# A nanobody against a Pseudomonas TnsA-domain protein

A leucine on a target loop was the hub of this site: the starting nanobody surrounded it with side chains and hydrogen-bonded to its backbone. The target was a TnsA endonuclease N-terminal domain-containing protein from Pseudomonas, possibly represented by a single domain.

Target sequence: MTSFVPSPLPPKVSIQPRKLLTSGQPHRRVTHFPSLKNKEMVACESRWHARFCLHLEFEPKVVAYASRPLALQFAEAEVTARPDFAAILADGRQVYYHVSFSEEILDPRQQQRLSVVRECFGNNGLIFEHITPALYQATARTETLSFLYHHAYGASPAQAPFIKQLLQEKMQGRATIRNLAAHGVRVMDIAFAIFFQYIHTDLQQSVDLNTLVEAR

Starting nanobody: QVQLVESGGGLVQAGGSLRLSCAASGRTFSIQAMGWFRQAPGKEREIVGAIRWNGRLTYYADSVRGRVTISRDYAQNTVYLQMNSLKPEDTAVYYCAASRYDLFVLPFLQRLYAYWGQGTQVTVSS

Folding the sequences together gives this model.
Amino acid sequence: MTSFVPSPLPPKVSIQPRKLLTSGQPHRRVTHFPSLKNKEMVACESRWHARFCLHLEFEPKVVAYASRPLALQFAEAEVTARPDFAAILADGRQVYYHVSFSEEILDPRQQQRLSVVRECFGNNGLIFEHITPALYQATARTETLSFLYHHAYGASPAQAPFIKQLLQEKMQGRATIRNLAAHGVRVMDIAFAIFFQYIHTDLQQSVDLNTLVEAR
Amino acid sequence: QVQLVESGGGLVQAGGSLRLSCAASGRTFSIQAMGWFRQAPGKEREIVGAIRWNGRLTYYADSVRGRVTISRDYAQNTVYLQMNSLKPEDTAVYYCAASRYDLFVLPFLQRLYAYWGQGTQVTVSS
Repeated sequence: MTSFVPSPLPPKVSIQPRKLLTSGQPHRRVTHFPSLKNKEMVACESRWHARFCLHLEFEPKVVAYASRPLALQFAEAEVTARPDFAAILADGRQVYYHVSFSEEILDPRQQQRLSVVRECFGNNGLIFEHITPALYQATARTETLSFLYHHAYGASPAQAPFIKQLLQEKMQGRATIRNLAAHGVRVMDIAFAIFFQYIHTDLQQSVDLNTLVEAR
Repeated sequence: QVQLVESGGGLVQAGGSLRLSCAASGRTFSIQAMGWFRQAPGKEREIVGAIRWNGRLTYYADSVRGRVTISRDYAQNTVYLQMNSLKPEDTAVYYCAASRYDLFVLPFLQRLYAYWGQGTQVTVSS
């Protein structure tokens, strides 16, 4: 456990505040993502940032995250990095994300800028990830996850282990969603249990009452 | 397993100063960061500032920047919030909080503070 704690901040890196993201500005739309992990709304600059939140909610090792974390100033390179997101992992490490919203390849200047930023993070022992749309956009899997997340809102998280236990003890490890519901399990709690991976199904397929789920 | 006790709150006139203290006890070796938060009546709780447990890095909210200082007494396991040039809008219950996580760029994430004090009232009269 102690080996997972990040090293102290190097003296060449400082933190800078960022402007607040507010919904009252005439030329700026703010999308609010209802985060179950953070137990609050996450203000996002766009619907694409909100879609990345879905990915962070799905990732089991992410404990909490924020859009627009504090900016980092790397004095030696005269570089200010403004990550799109930062997350805290279960092992205590922090990850910083730059999220691209286009399938287009970055032009040479953007690639060089990203390379400089990545080097600054690496030289200071900070974890940096560049996220492309292929990871979080426009797939059957992403549509299924979005559907499950929408239906999981209002769920009781404490029910998910009991649903797993019900499958294991009374249903030979698997059942249709219809059969689970017939045992008095609310659909929102089933959606939560699937999304947060207490019970499993093929996420490449749409989810409905005939979908088979397993406790593995 | 960590207990936090605030002290030093009270009534002060606008323009005055006040120093809050937060004494930590119990398994304090697990603390990686400390923060000061405040909650005014009818408002959400907000960060005032935070310090890493080693004392090398501090953060202050824009609303108090230049008017507050967070410091630590390692011998007494105590963190202080020195507030100067107080304004009526600084009136709130002030809370000390501690995290097991090093909250480098995320000091404002209240969810990551596992330990909270009972709070101390600060009232700034005009």

All structures and binding outcomes here came from computation, with nothing measured. Numbering is sequential along each chain rather than by an antibody scheme.

The leucine was target L70, met by Y59 from the binder's CDR2 loop and by V105, P107 and F108 from CDR3. Each variant was built on the incumbent, the best design up to that point. Substitutions always refer to the binder, and the residues they contact belong to the target.

## Y101F/F104Y/R111H

Y101 lay against I88 and G92, F104 against L9, V13, I15, L72 and L126, and R111 against N38 while hydrogen-bonding to the K37 backbone. With these substitutions, the target was predicted to find the nanobody a much looser partner.

No reliable pose emerged, leaving no contacts to explain the loss. The new hydroxyl at 104 may have suited its hydrophobic surroundings poorly, but it was not tested alone.

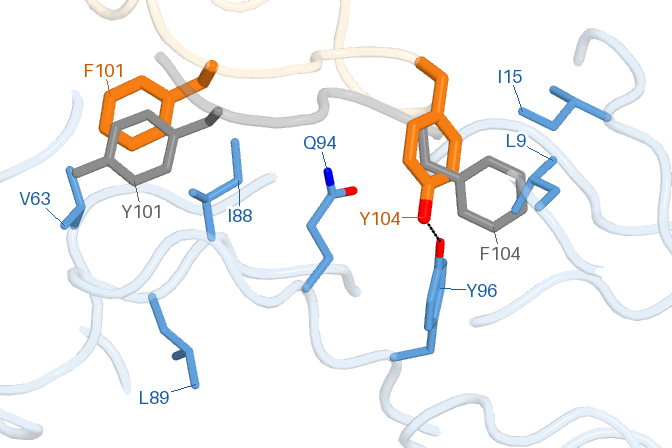
F104Y and Y101F near target L9, I15 and I88, with old side chains gray, new ones orange and target residues blue. In every panel, a dashed line is a polar contact in that particular model; the text follows the consensus of the predictions, so the two can differ.

## R52I/V105M/P107W

R52 only grazed P8 and L9. V105 nestled among P69, L70, L72 and Y96 and made the backbone hydrogen bond with L70, on which P107 also rested. Versus the incumbent, this variant was predicted to bind far worse.

It could not be placed with confidence. Two larger side chains plausibly crowded L70, and removing proline may also have loosened the loop.

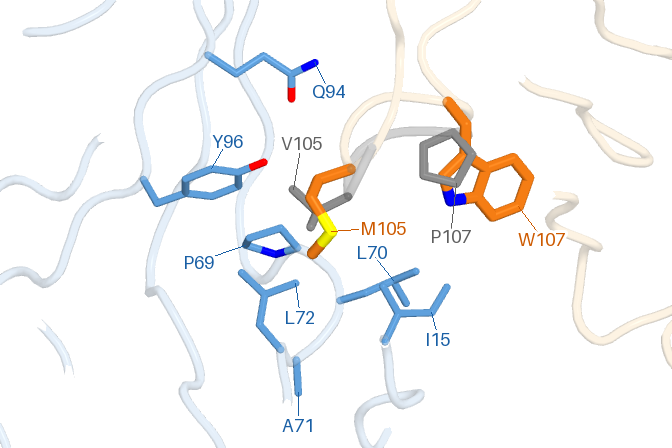
V105M and P107W near target P69, L70 and L72.

## R52Y/F108V/L112V

Beyond R52's light touch on P8 and L9, this variant altered F108, which covered A66 and L70, and L112, which spanned A64 and I88. Its predicted binding trailed that of the incumbent.

Y52 reached I15, but V108 had no stable contact and V112 kept only I88. Binder L109 picked up A64, while L106 lost P69. The valines were probably too short to cover this surface.

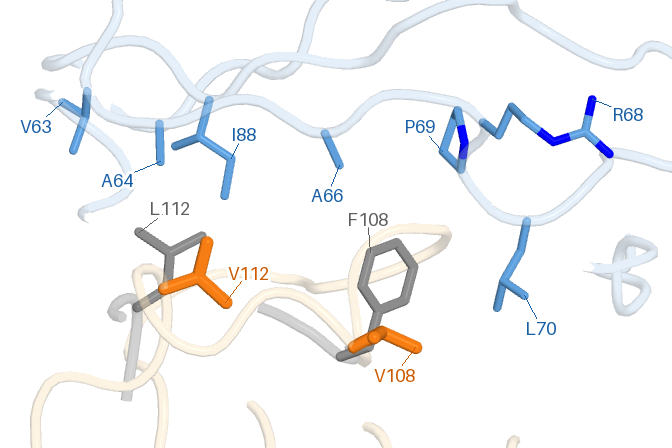
L112V and F108V near target A64, A66, L70 and I88.

## Y101V/L106F/L112E

All three original residues touched I88, with Y101 also on G92, L106 on P69 and A86, and L112 on A64. The computed verdict was strongly detrimental.

The model settled on no dependable pose. Shrinking one side chain, enlarging another and charging the third may together have spoiled the hydrophobic packing around I88.

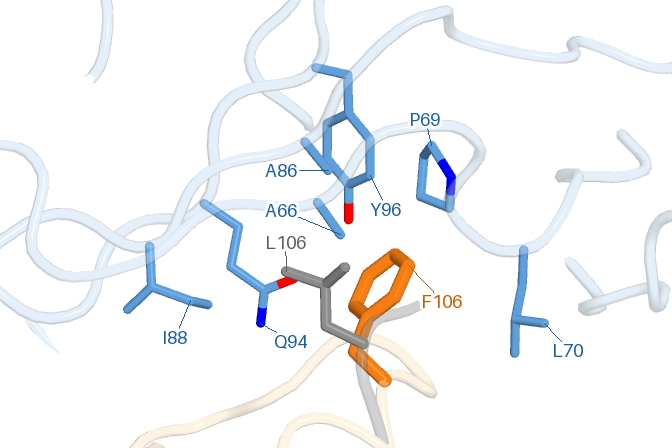
L106F, laid onto the earlier design's pose, near target P69, A86 and I88.

## Y101F/F104R/R111V

Y101 rested on I88 and G92, F104 occupied the hydrophobic patch around L9 and I15, and R111 engaged K37 and N38. With these substitutions installed, the nanobody was a superior binder in prediction, and it became the incumbent.

F101 kept the tyrosine's contacts. R104 traded most of the patch for a hydrogen bond to the S7 backbone and packing against L9 and Q94. V111 held N38 without the K37 bond, and L106 slipped off P69. Arginine's long stem and polar tip may have suited this mixed surface, though the credit could not be divided. Y101F, shared with the first variant, was evidently tolerable in this company.

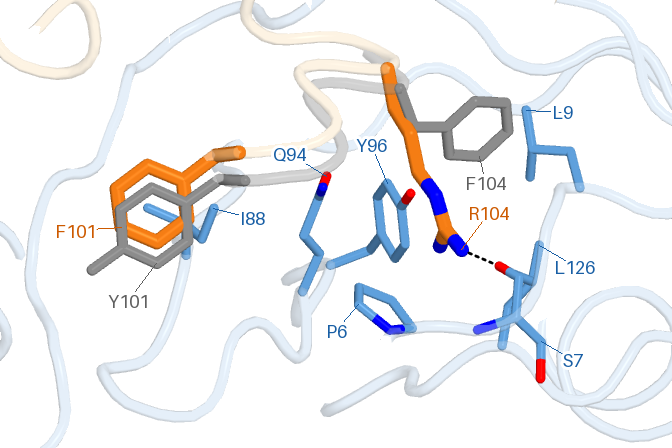
F104R and Y101F near target S7, L9, I88 and Q94.

## Y59L/F101G/F108V

Y59 leaned on L70, F101 on I88 and G92, and F108 on A66, P69 and L70. After these substitutions, the complex was expected to form far less readily.

No trustworthy pose was found. Three aromatic rings had gone at once, likely stripping cover from both L70 and I88.

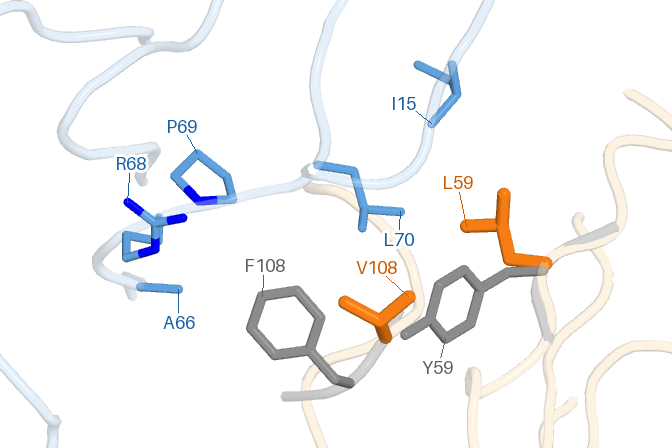
F108V and Y59L, laid onto the earlier design's pose, near target A66, P69 and L70.

## F29S/R52N/L57Q

F29, in CDR1, had no lasting contact, R52 brushed P8 and L9, and L57 sat on I15. The target was predicted to find this variant a tighter partner, and all three substitutions were carried forward.

Neither S29 nor N52 engaged the target steadily. Q57 moved to L9, and later models also showed it hydrogen-bonding to the V13 backbone. An amide able to pair with a strand's backbone offered a possible, unisolated reason.

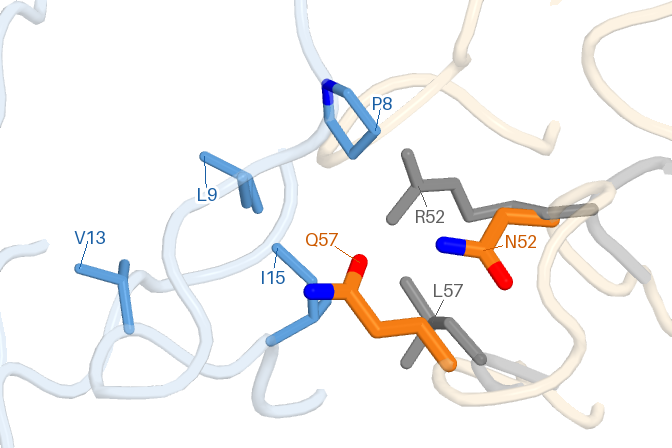
L57Q and R52N near target P8, L9, V13 and I15.

## W53R/F101Y/L109I

W53 made no consistent contact, F101 lay on I88 and G92, and L109 touched Y65 and A66. Versus the incumbent, the variant bound better in the model and took its place.

R53 also stayed clear of the target, the restored Y101 kept the same partners, and I109 retained only A66. Binder D102 gained packing against P8. These small shifts did not clearly explain the gain.

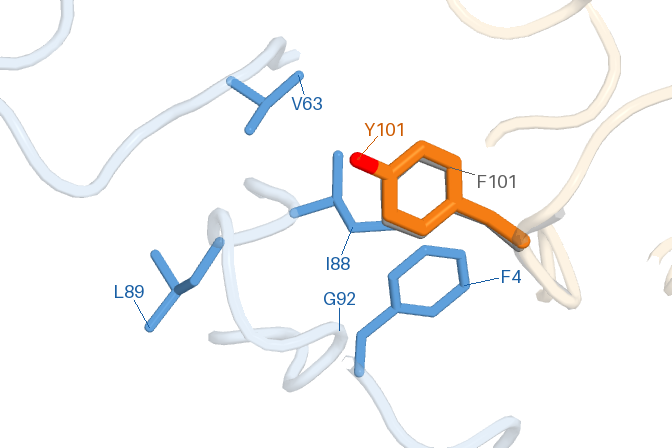
F101Y near target I88, L89 and G92.

## T58V/Y59H/F108L

T58 skimmed I15, while Y59 and F108 flanked L70, the latter also covering A66. Predicted binding fell far behind that of the incumbent.

V58 lost steady contact and H59 stayed on L70, but L108 left both partners and merely grazed E40. Elsewhere, D102 lost P8, and R104 lost a hydrogen bond it had formed with Y96 in the incumbent. Leucine may have been a poor substitute for the broad ring at 108.

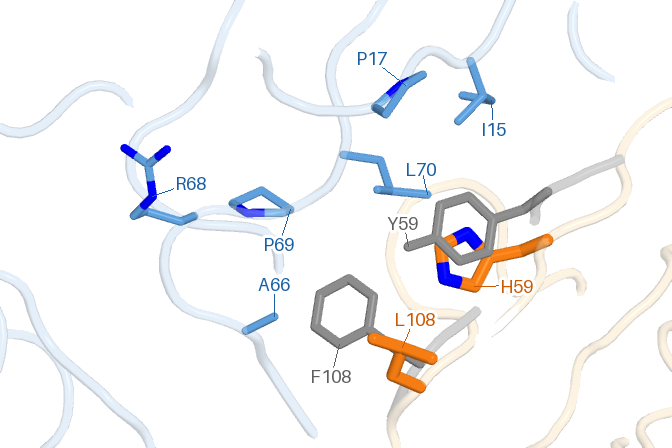
F108L and Y59H near target A66, P69 and L70.

## Y101F/R104I/L106F

Y101 covered I88 and G92. R104 bonded to the S7 backbone and Y96 while lying along L9 and Q94, and L106 sat among A66, A86 and I88. The modelled effect was severely detrimental.

F101 kept its partners, but I104 touched L9 and I15 with neither hydrogen bond. F106 added Q94, and binder V105 lost its packing on L70. The bulkier ring may have displaced its neighbour, compounding the loss of polar anchors.

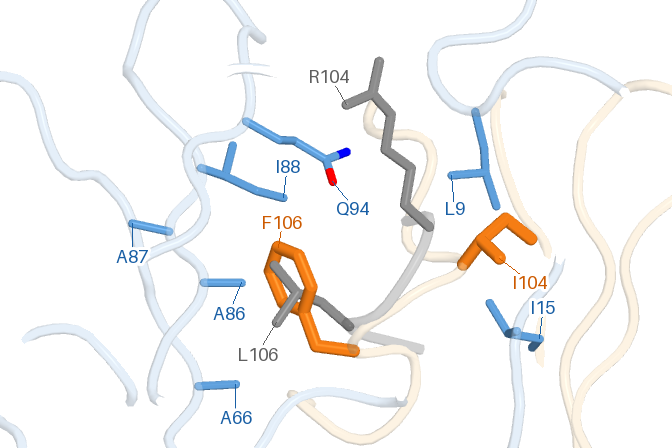
R104I and L106F near target L9, I15, A86 and I88.

## T58M/R104W/P107F

T58 was marginal to I15, R104 linked S7 and Y96, and P107 rested on L70. With these substitutions installed, the nanobody was predicted to be an inferior binder.

M58 remained marginal. W104 only brushed the surface around I15, L72 and Y96, F107 left L70 for I15, and D102 lost P8. Added bulk apparently did not repay the lost hydrogen bonds and proline packing.

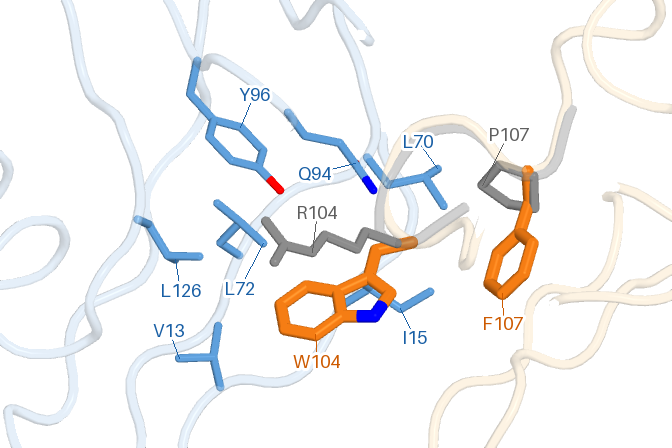
R104W and P107F near target I15, L70, L72 and Y96.

## R104L/F108D/I109L

R104 held its bonds to S7 and Y96, F108 lay across A66 and L70, and I109 touched A66. The complex was predicted to form much less readily.

No credible pose resulted. Leucine had been tolerated at 109 before, so suspicion fell on losing the arginine and placing a carboxylate against a hydrophobic surface.

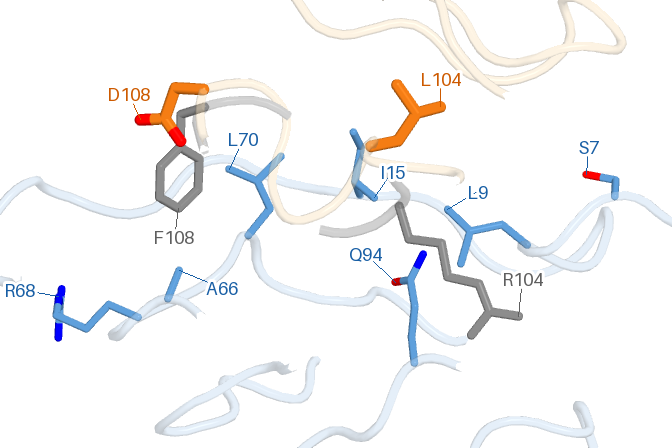
R104L and F108D near target S7, L9, A66 and L70.

## Y101G/R104L/F108I

These positions covered separate regions: Y101 at I88 and G92, R104 at S7, L9, Q94 and Y96, and F108 at A66 and L70. The target was expected to find the variant a far looser partner.

Its placement was too uncertain to interpret. Losing two rings and the arginine's hydrogen bonds probably removed too much support at once.

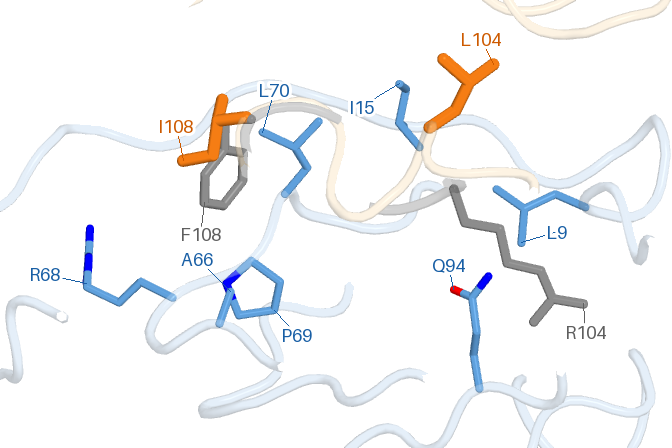
R104L and F108I, laid onto the earlier design's pose, near target L9, A66 and L70.

## Q57I/Y101F/R104L

Q57 and R104 both touched L9, the former bonding to the V13 backbone and the latter to S7 and Y96. Y101 lay on I88 and G92. Versus the incumbent, predicted binding was worse.

I57 contacted L9 and I15, F101 kept its partners, and L104 stayed against L9 and Q94. Packing survived while the side-chain hydrogen bonds vanished, suggesting that those bonds mattered.

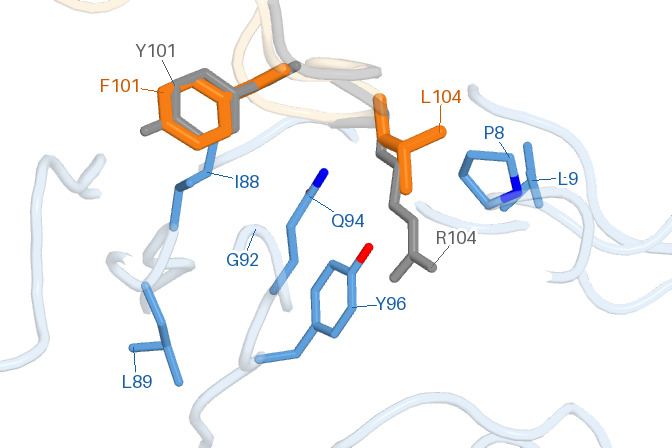
R104L and Y101F near target L9, I88, Q94 and Y96.

## What the target wanted

The best design was the incumbent established by W53R/F101Y/L109I. It differed from the start by F29S/R52N/W53R/L57Q/F104R/L109I/R111V and was predicted to bind far better, with a confidently modelled interface.

Final nanobody: QVQLVESGGGLVQAGGSLRLSCAASGRTSSIQAMGWFRQAPGKEREIVGAINRNGRQTYYADSVRGRVTISRDYAQNTVYLQMNSLKPEDTAVYYCAASRYDLRVLPFIQVLYAYWGQGTQVTVSS

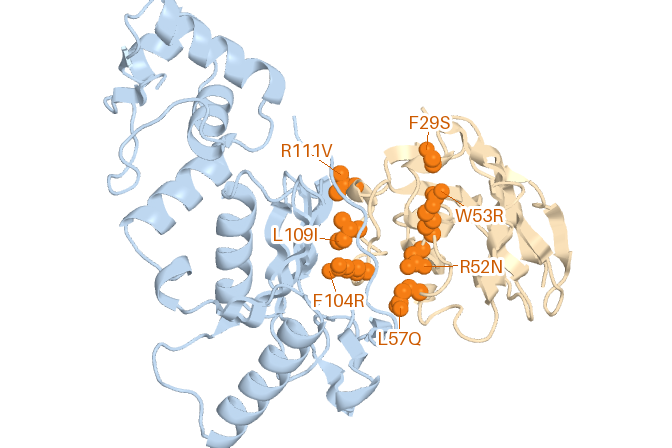
The final complex, with the target pale blue, the binder pale orange and side chains differing from the start as orange spheres.

The predictions favored a closely fitted hydrophobic core, supplied mostly by CDR3. Around target L70, that meant compact V105 with its backbone hydrogen bond, P107, and the rings of Y59 and F108. Around target I88, it meant leucines at 106 and 112 and either tyrosine or phenylalanine at 101.

Beside that core, they favored long polar side chains: binder R104 reaching target S7 and Y96, and Q57 reaching V13, with the backbone of binder D102 bonding to target Q94.

They disfavored variants that shrank the rings at 101 or 108, enlarged 105 to 107, put acids at 108 or 112, or exchanged R104 for a hydrophobic residue. Because substitutions always came in groups, these preferences remained inferences from the combinations tried.